Interviewer: The starting design is a 70-residue minibinder against a Sel1-repeat containing protein from Chondrus crispus.

Target: MVNLGNLLKQGGEGVERDAVRAVALYDRAMAEGNSGNATCNLAMMLRDGAEGVERNAVRAVELFEMDIKERKQSKSMVCLGNMMRDGADGVARDTDRAIQLYEMAVEKDNNAEAVAQLAALQRDRSDGSTRDEGE

Starting design: MTEEEVIEYFKKKVEGSPAEDFAYRIMLIKIKKIVREKKERGESTEFTEEDIKELKEYLKLAKREYEKAQ

Predicted complex (target, then binder):
Amino acid sequence: MVNLGNLLKQGGEGVERDAVRAVALYDRAMAEGNSGNATCNLAMMLRDGAEGVERNAVRAVELFEMDIKERKQSKSMVCLGNMMRDGADGVARDTDRAIQLYEMAVEKDNNAEAVAQLAALQRDRSDGSTRDEGE
Amino acid sequence: MTEEEVIEYFKKKVEGSPAEDFAYRIMLIKIKKIVREKKERGESTEFTEEDIKELKEYLKLAKREYEKAQ
Repeated sequence: MVNLGNLLKQGGEGVERDAVRAVALYDRAMAEGNSGNATCNLAMMLRDGAEGVERNAVRAVELFEMDIKERKQSKSMVCLGNMMRDGADGVARDTDRAIQLYEMAVEKDNNAEAVAQLAALQRDRSDGSTRDEGE
Repeated sequence: MTEEEVIEYFKKKVEGSPAEDFAYRIMLIKIKKIVREKKERGESTEFTEEDIKELKEYLKLAKREYEKAQ
């Protein structure tokens, strides 16, 4: 179920991409209590949008939060951190939360992307002039 | 080495570098995680040579990512 959803999401030789079907398979996997991999994959699709799948940042956040709570996946921590760093339609920017999420990912495993994002955010926060824009 | 000794070792190792504060914070996260995991397994909380080697590799990563962000 999740493996077929992944194939339909990406497309491959002999299998045409079908994001709508991928979403449906991920939804069914979650409803049947097999949530971890499907939850993160669905959240990414709703974050980015795809052909036939409207972007829904609010739902993507909810799904990433669910995956973090239930499976503590560092990928979902980083993805949610990126969304909190940037903000999105219906999702207010929250840099402190993004930092917390990246630190959780660093703690969980050797997540190089989380370290990179923390380094970038530390540079921005140590530059106190970022709050005085517009001049 | 105890937790306190490892923290001090890496604090001293990053002292004076441009990445000092950043690297120290990253290292503290990893050091405390290693201790927590050892306690959960019922193992000694002393750091092994393998633990120190892993922490040194993570320090390289933290410094590299800090430098890239500058």

How does it sit?

Designer: Its second and third helices lie against a mostly helical target surface. Binder Phe22 rests on target Val115, Leu118, Ala119 and Gln122, while Ile29 lies against target Glu103 and Glu107. Binder Arg25 and Arg36 form salt bridges with those two glutamates, respectively. Every residue I mention from 99 upward is the target's; the lower numbers are the binder's. All structures and binding effects here are computed, not measured.

Interviewer: What happens on changing arginine 36 to tyrosine?

Designer: Computed binding goes down sharply, leaving no reliable pose. Tyrosine lacks the positive charge that pairs with target Glu107, which probably explains the loss.

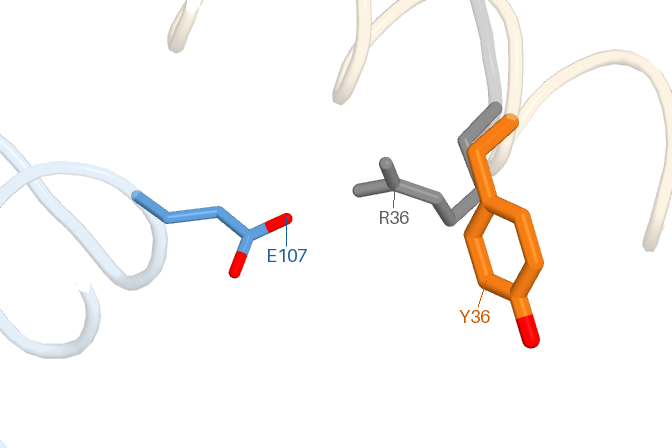
Arginine 36 to tyrosine near target Glu107, with the old side chain gray, the new one orange and target residues blue. The close-ups each come from a single predicted structure, whose polar contacts are dashed; the text follows the consensus of the predictions, so the two can differ.

Interviewer: And aspartate 21 to histidine, lysine 33 to aspartate and arginine 36 to threonine?

Designer: That variant badly underperforms in silico, with no dependable placement. The parent's Lys33 hydrogen-bonds to the backbone of target Glu107 and Lys108. Removing two positive charges and adding a negative one there plausibly hurts, though no replacement is isolated.

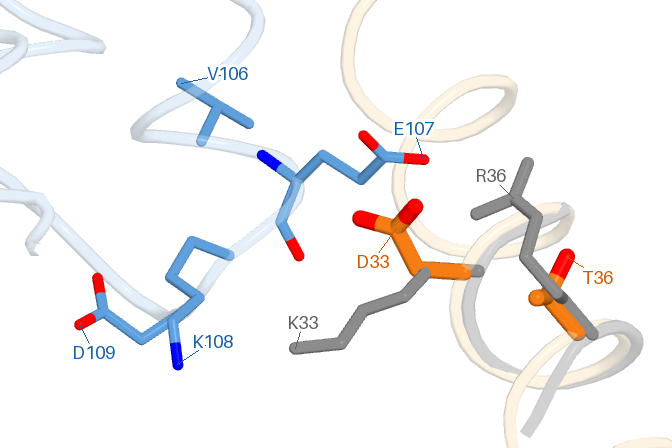
Lysine 33 to aspartate and arginine 36 to threonine, laid onto the parent's pose near target Glu107 and Lys108.

Interviewer: What about aspartate 21 to glutamate with glutamate 65 to aspartate?

Designer: Predicted affinity falls, and the pose is uncertain. Asp21 only grazes target Gln122, while Glu65 rests against Val115 and Ala116. Both charges are preserved, so side-chain length may matter.

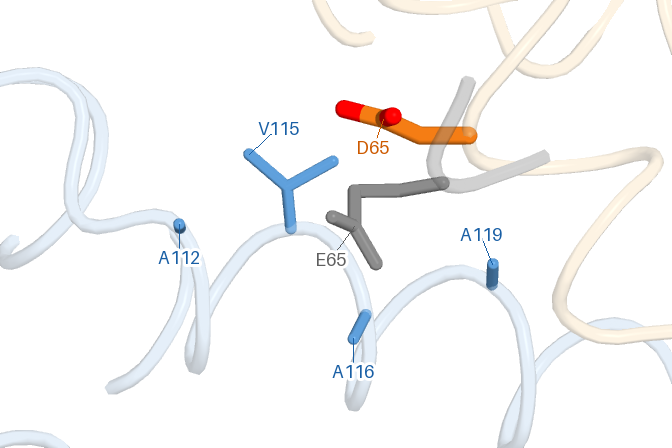
Glutamate 65 to aspartate near target Val115 and Ala116.

Interviewer: Leucine 61 to methionine?

Designer: It is predicted to bind worse, without a trustworthy pose. Leucine touches target Ala112, and a longer, more flexible chain may fit that small surface less well.

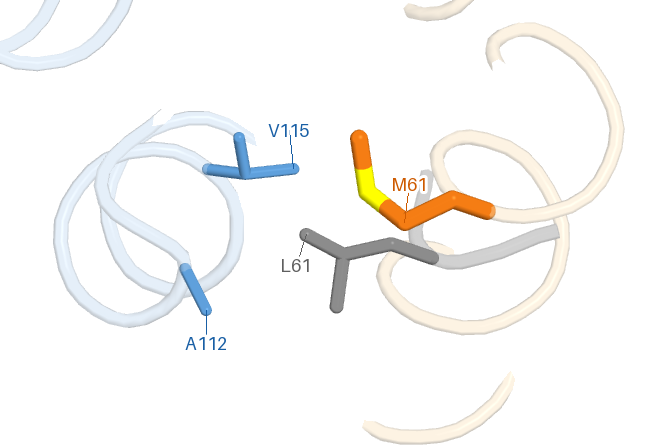
Leucine 61 to methionine beside target Ala112 and Val115.

Interviewer: How does lysine 30 to asparagine fare?

Designer: Predicted binding is improved, making this the parent. Asparagine keeps the hydrogen bond to target Asn110 but gives up lysine's packing and backbone bond with Val106, and Leu61 leaves Ala112. These lost contacts don't explain the gain.

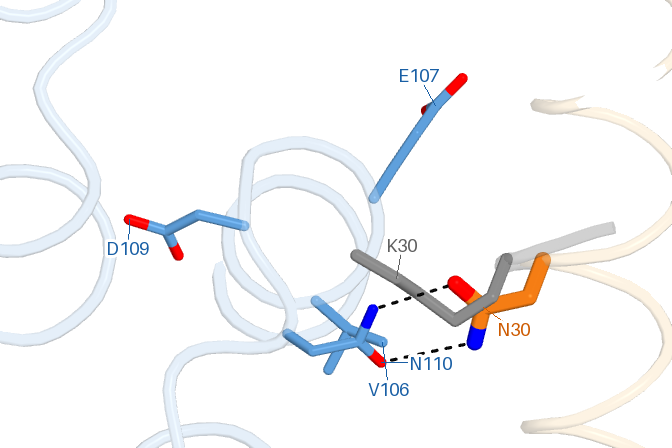
Lysine 30 to asparagine near target Val106 and Asn110.

Interviewer: And arginine 25 to valine with asparagine 30 to phenylalanine?

Designer: Predicted affinity falls steeply, and no convincing pose emerges. Arg25 sits near the like-charged target Arg125, but also pairs with Glu103. The hydrophobic newcomers can supply neither that salt bridge nor the hydrogen bond to Asn110, so either could be responsible.

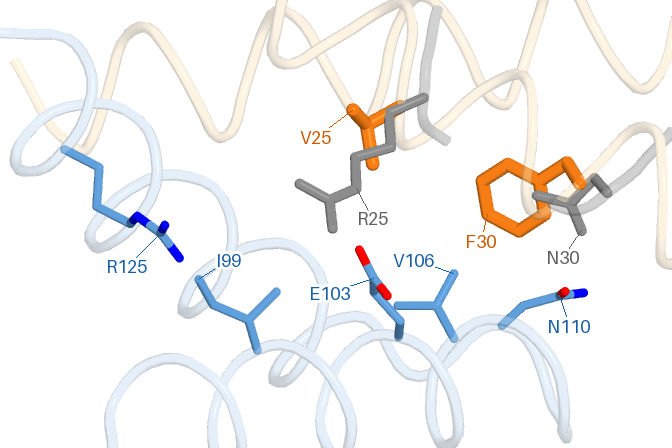
Arginine 25 to valine and asparagine 30 to phenylalanine near target Glu103, Asn110 and Arg125.

Interviewer: Asparagine 30 to glutamine?

Designer: Predicted binding is essentially unchanged, so asparagine stays. The longer amide still bonds to target Asn110, packs against it and reaches the Val106 backbone, while Leu61 regains Ala112. Extra contacts need not bring an advantage.

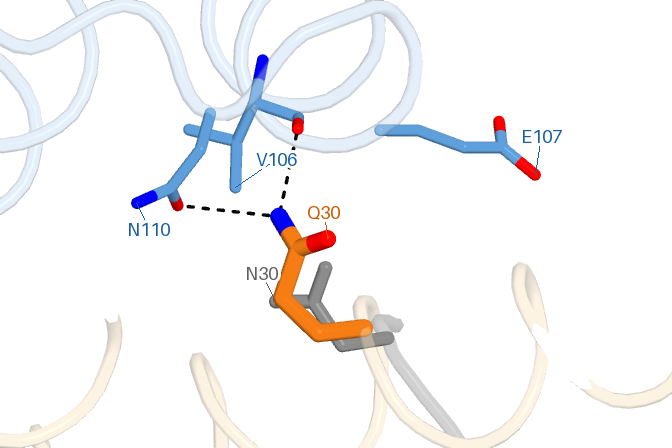
Asparagine 30 to glutamine near target Val106 and Asn110.

Interviewer: What does tyrosine 58 to leucine do?

Designer: Computed binding goes up, and leucine is carried forward. Both side chains lie against target Asn110. Leu61 returns to Ala112, while Ile26 loses Val106. The smaller residue may let the third helix settle more comfortably.

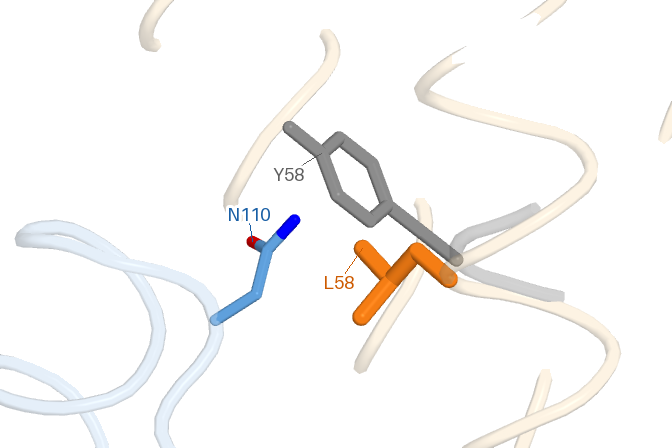
Tyrosine 58 to leucine beside target Asn110.

Interviewer: Isoleucine 29 to glycine with leucine 61 to phenylalanine?

Designer: The variant is predicted to bind far worse and cannot be placed reliably. Glycine removes the side chain covering target Glu103, Val106 and Glu107, and tends to destabilize helices. Phenylalanine might also crowd Ala112 and Val115.

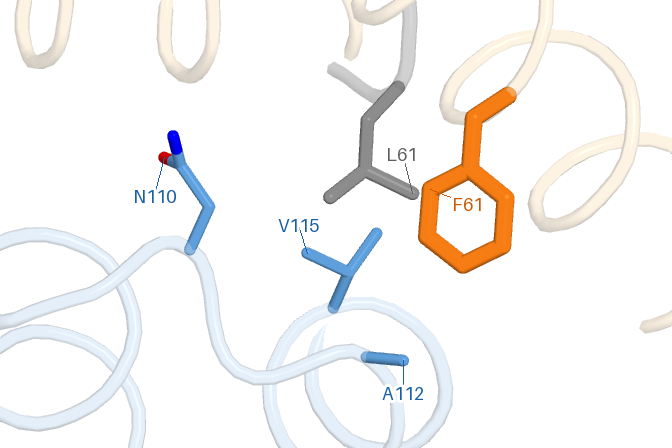
Leucine 61 to phenylalanine near target Ala112 and Val115.

Interviewer: And isoleucine 29 to glycine with leucine 61 to valine?

Designer: Computed binding goes down heavily here too, with no credible pose. A similar loss with a large or small residue at 61 points toward the shared glycine, without proving it.

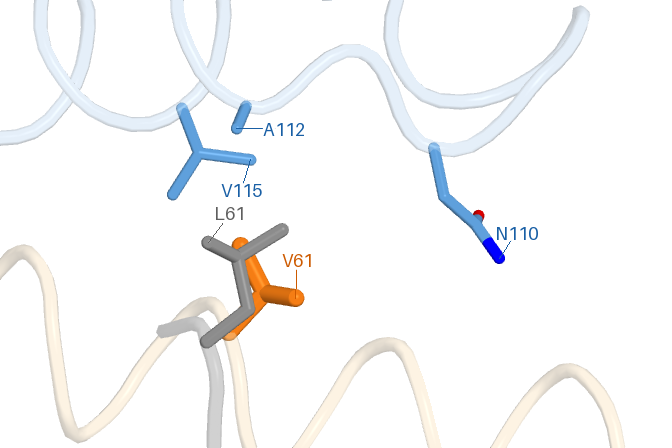
Leucine 61 to valine near target Ala112 and Val115.

Interviewer: What about arginine 25 to leucine, leucine 61 to methionine and tyrosine 66 to phenylalanine?

Designer: Predicted binding is greatly reduced, and the pose is unresolved. Leucine cannot make this parent's hydrogen bond from Arg25 to target Gln122, and methionine has already underperformed alone. Tyr66 only brushes Ala119, so its part is unclear.

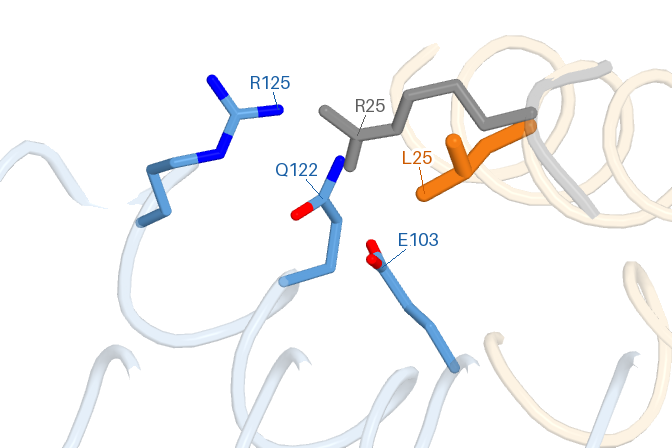
Arginine 25 to leucine near target Glu103, Gln122 and Arg125.

Interviewer: Isoleucine 29 to leucine with tyrosine 66 to tryptophan?

Designer: This pair outperforms the parent in silico and takes its place. Leucine keeps the contacts with target Glu103, Val106 and Glu107. Tryptophan's broader ring spreads over Ala119, Gln122 and Arg123. That added surface is a plausible reason, though leucine may contribute.

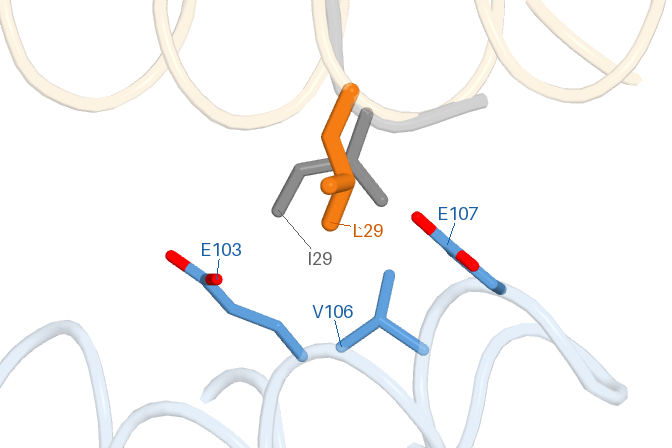
Isoleucine 29 to leucine near target Glu103, Val106 and Glu107, with the old binder laid onto the new pose.

Interviewer: And aspartate 21 to valine with leucine 29 to phenylalanine?

Designer: Predicted affinity falls a long way, leaving the placement in doubt. A rigid ring may be too bulky for leucine's spot against target Val106. Asp21 hardly meets Gln122, but valine could still matter, being less suited to a helix.

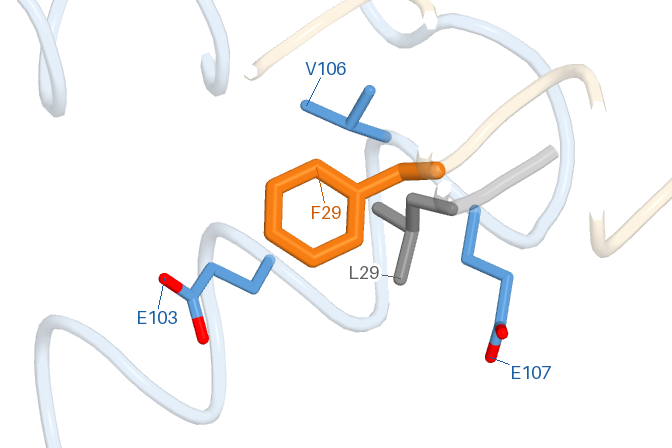
Leucine 29 to phenylalanine near target Glu103, Val106 and Glu107.

Interviewer: Phenylalanine 22 to threonine, leucine 58 to glutamate and leucine 61 to valine?

Designer: Together they underperform severely in silico, with no firm pose. Threonine is too small to match phenylalanine's coverage of target Val115, Leu118 and Ala119. Glutamate brings charge near Asn110, and valine shortens the reach toward Ala112. Any of these could contribute.

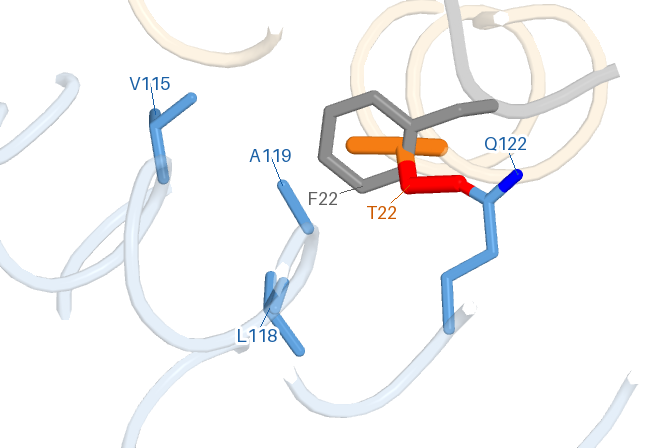
Phenylalanine 22 to threonine near target Val115, Leu118, Ala119 and Gln122.

Interviewer: How about glutamate 15 to leucine, leucine 58 to tyrosine and glutamine 70 to arginine?

Designer: Computed binding goes down substantially. Position 15 makes no lasting contact either way, and tyrosine still meets target Asn110. Arg70 loses glutamine's backbone hydrogen bond and most of its contact with Arg123, perhaps through charge repulsion. Elsewhere, new packing appears at Val115, Glu107 and Asp109, but Lys33 and Arg36 lose their bonds to Glu107, and Leu61 leaves Ala112.

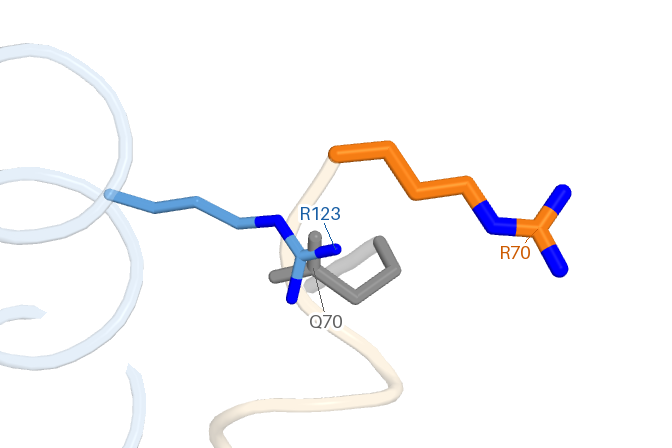
Glutamine 70 to arginine beside target Arg123.

Interviewer: Glutamate 20 to lysine, asparagine 30 to lysine and leucine 61 to isoleucine?

Designer: Predicted affinity rises, and all three enter the parent. Lys30 bonds to target Asn110 and the backbone of Val106 and Glu107. Ile61 retains Ala112 and Val115, while position 20 still has no steady partner. Glu54 gains a backbone hydrogen bond with Asn110, and Leu58 reaches Val106. Since asparagine beat lysine earlier, the gain may depend on the accompanying replacements.

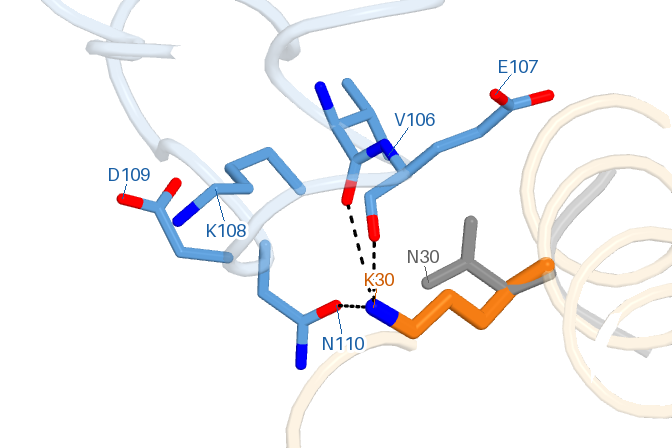
Asparagine 30 to lysine near target Val106, Glu107 and Asn110.

Interviewer: Leucine 58 to methionine?

Designer: Predicted binding is reduced. Methionine keeps target Asn110 but loses Val106, which Lys30 now packs against, and Glu54's backbone bond disappears. Leucine's branched shape seems to fit this spot better.

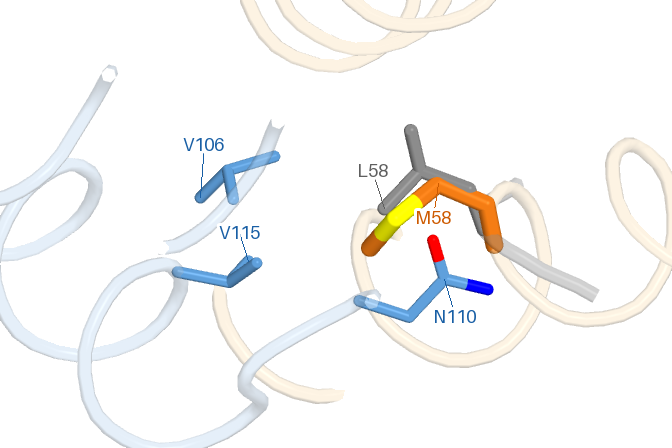
Leucine 58 to methionine near target Val106 and Asn110.

Interviewer: And leucine 29 to isoleucine with isoleucine 61 to valine?

Designer: The pair is predicted to bind worse. Ile29 keeps both target glutamates but loses Val106, while Val61 still touches Ala112 and Val115. Ile26 gains Leu118, but Glu54's bond to Asn110 goes. Looser packing around Val106 may be the cost, though the replacements aren't separated.

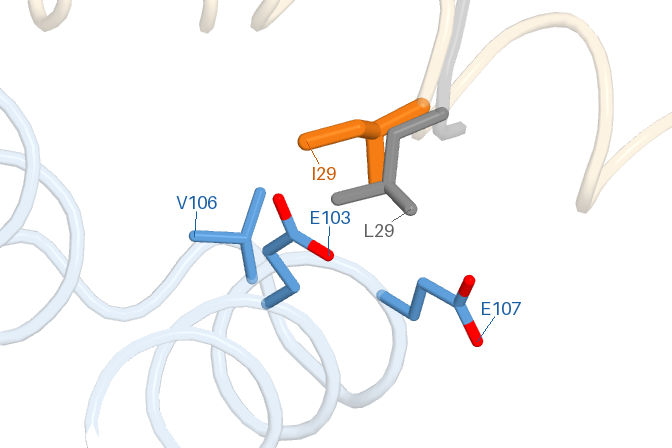
Leucine 29 to isoleucine near target Glu103, Val106 and Glu107.

Interviewer: Which design is best overall?

Designer: The one carrying Lys20, Leu29, Leu58, Ile61 and Trp66, with the original Lys30 restored. It is predicted to bind far better than the start, and its interface is modelled with confidence.

Final design: MTEEEVIEYFKKKVEGSPAKDFAYRIMLLKIKKIVREKKERGESTEFTEEDIKELKELLKIAKREWEKAQ

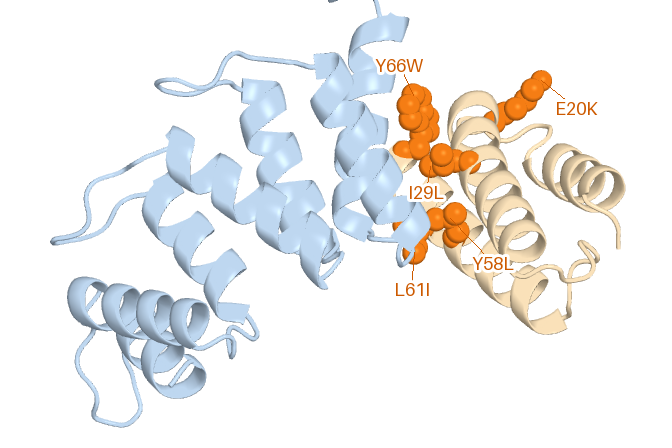
The final complex, with the target pale blue, the binder pale orange and side chains differing from the start as orange spheres.

Interviewer: What does this target want from a binder?

Designer: The predictions favor positive side chains around target Glu103 and Glu107, supplied by Arg25, Lys33 and Arg36, and a hydrogen-bonding residue at 30 facing Asn110. They favor branched aliphatic residues in the middle: leucine at 29 and 58 against Val106, and isoleucine or leucine at 61 against Ala112 and Val115, beside Glu65. Around Ala119 and Gln122, they favor broad aromatics, Phe22 and Trp66.

The clearest things to avoid, from single replacements, are losing the arginine at 36, tyrosine at 58, and methionine at 58 or 61. Combined variants also caution against glycine or phenylalanine at 29, a small residue at 22, hydrophobic residues at 25 or 30, and positive charge beside target Arg123.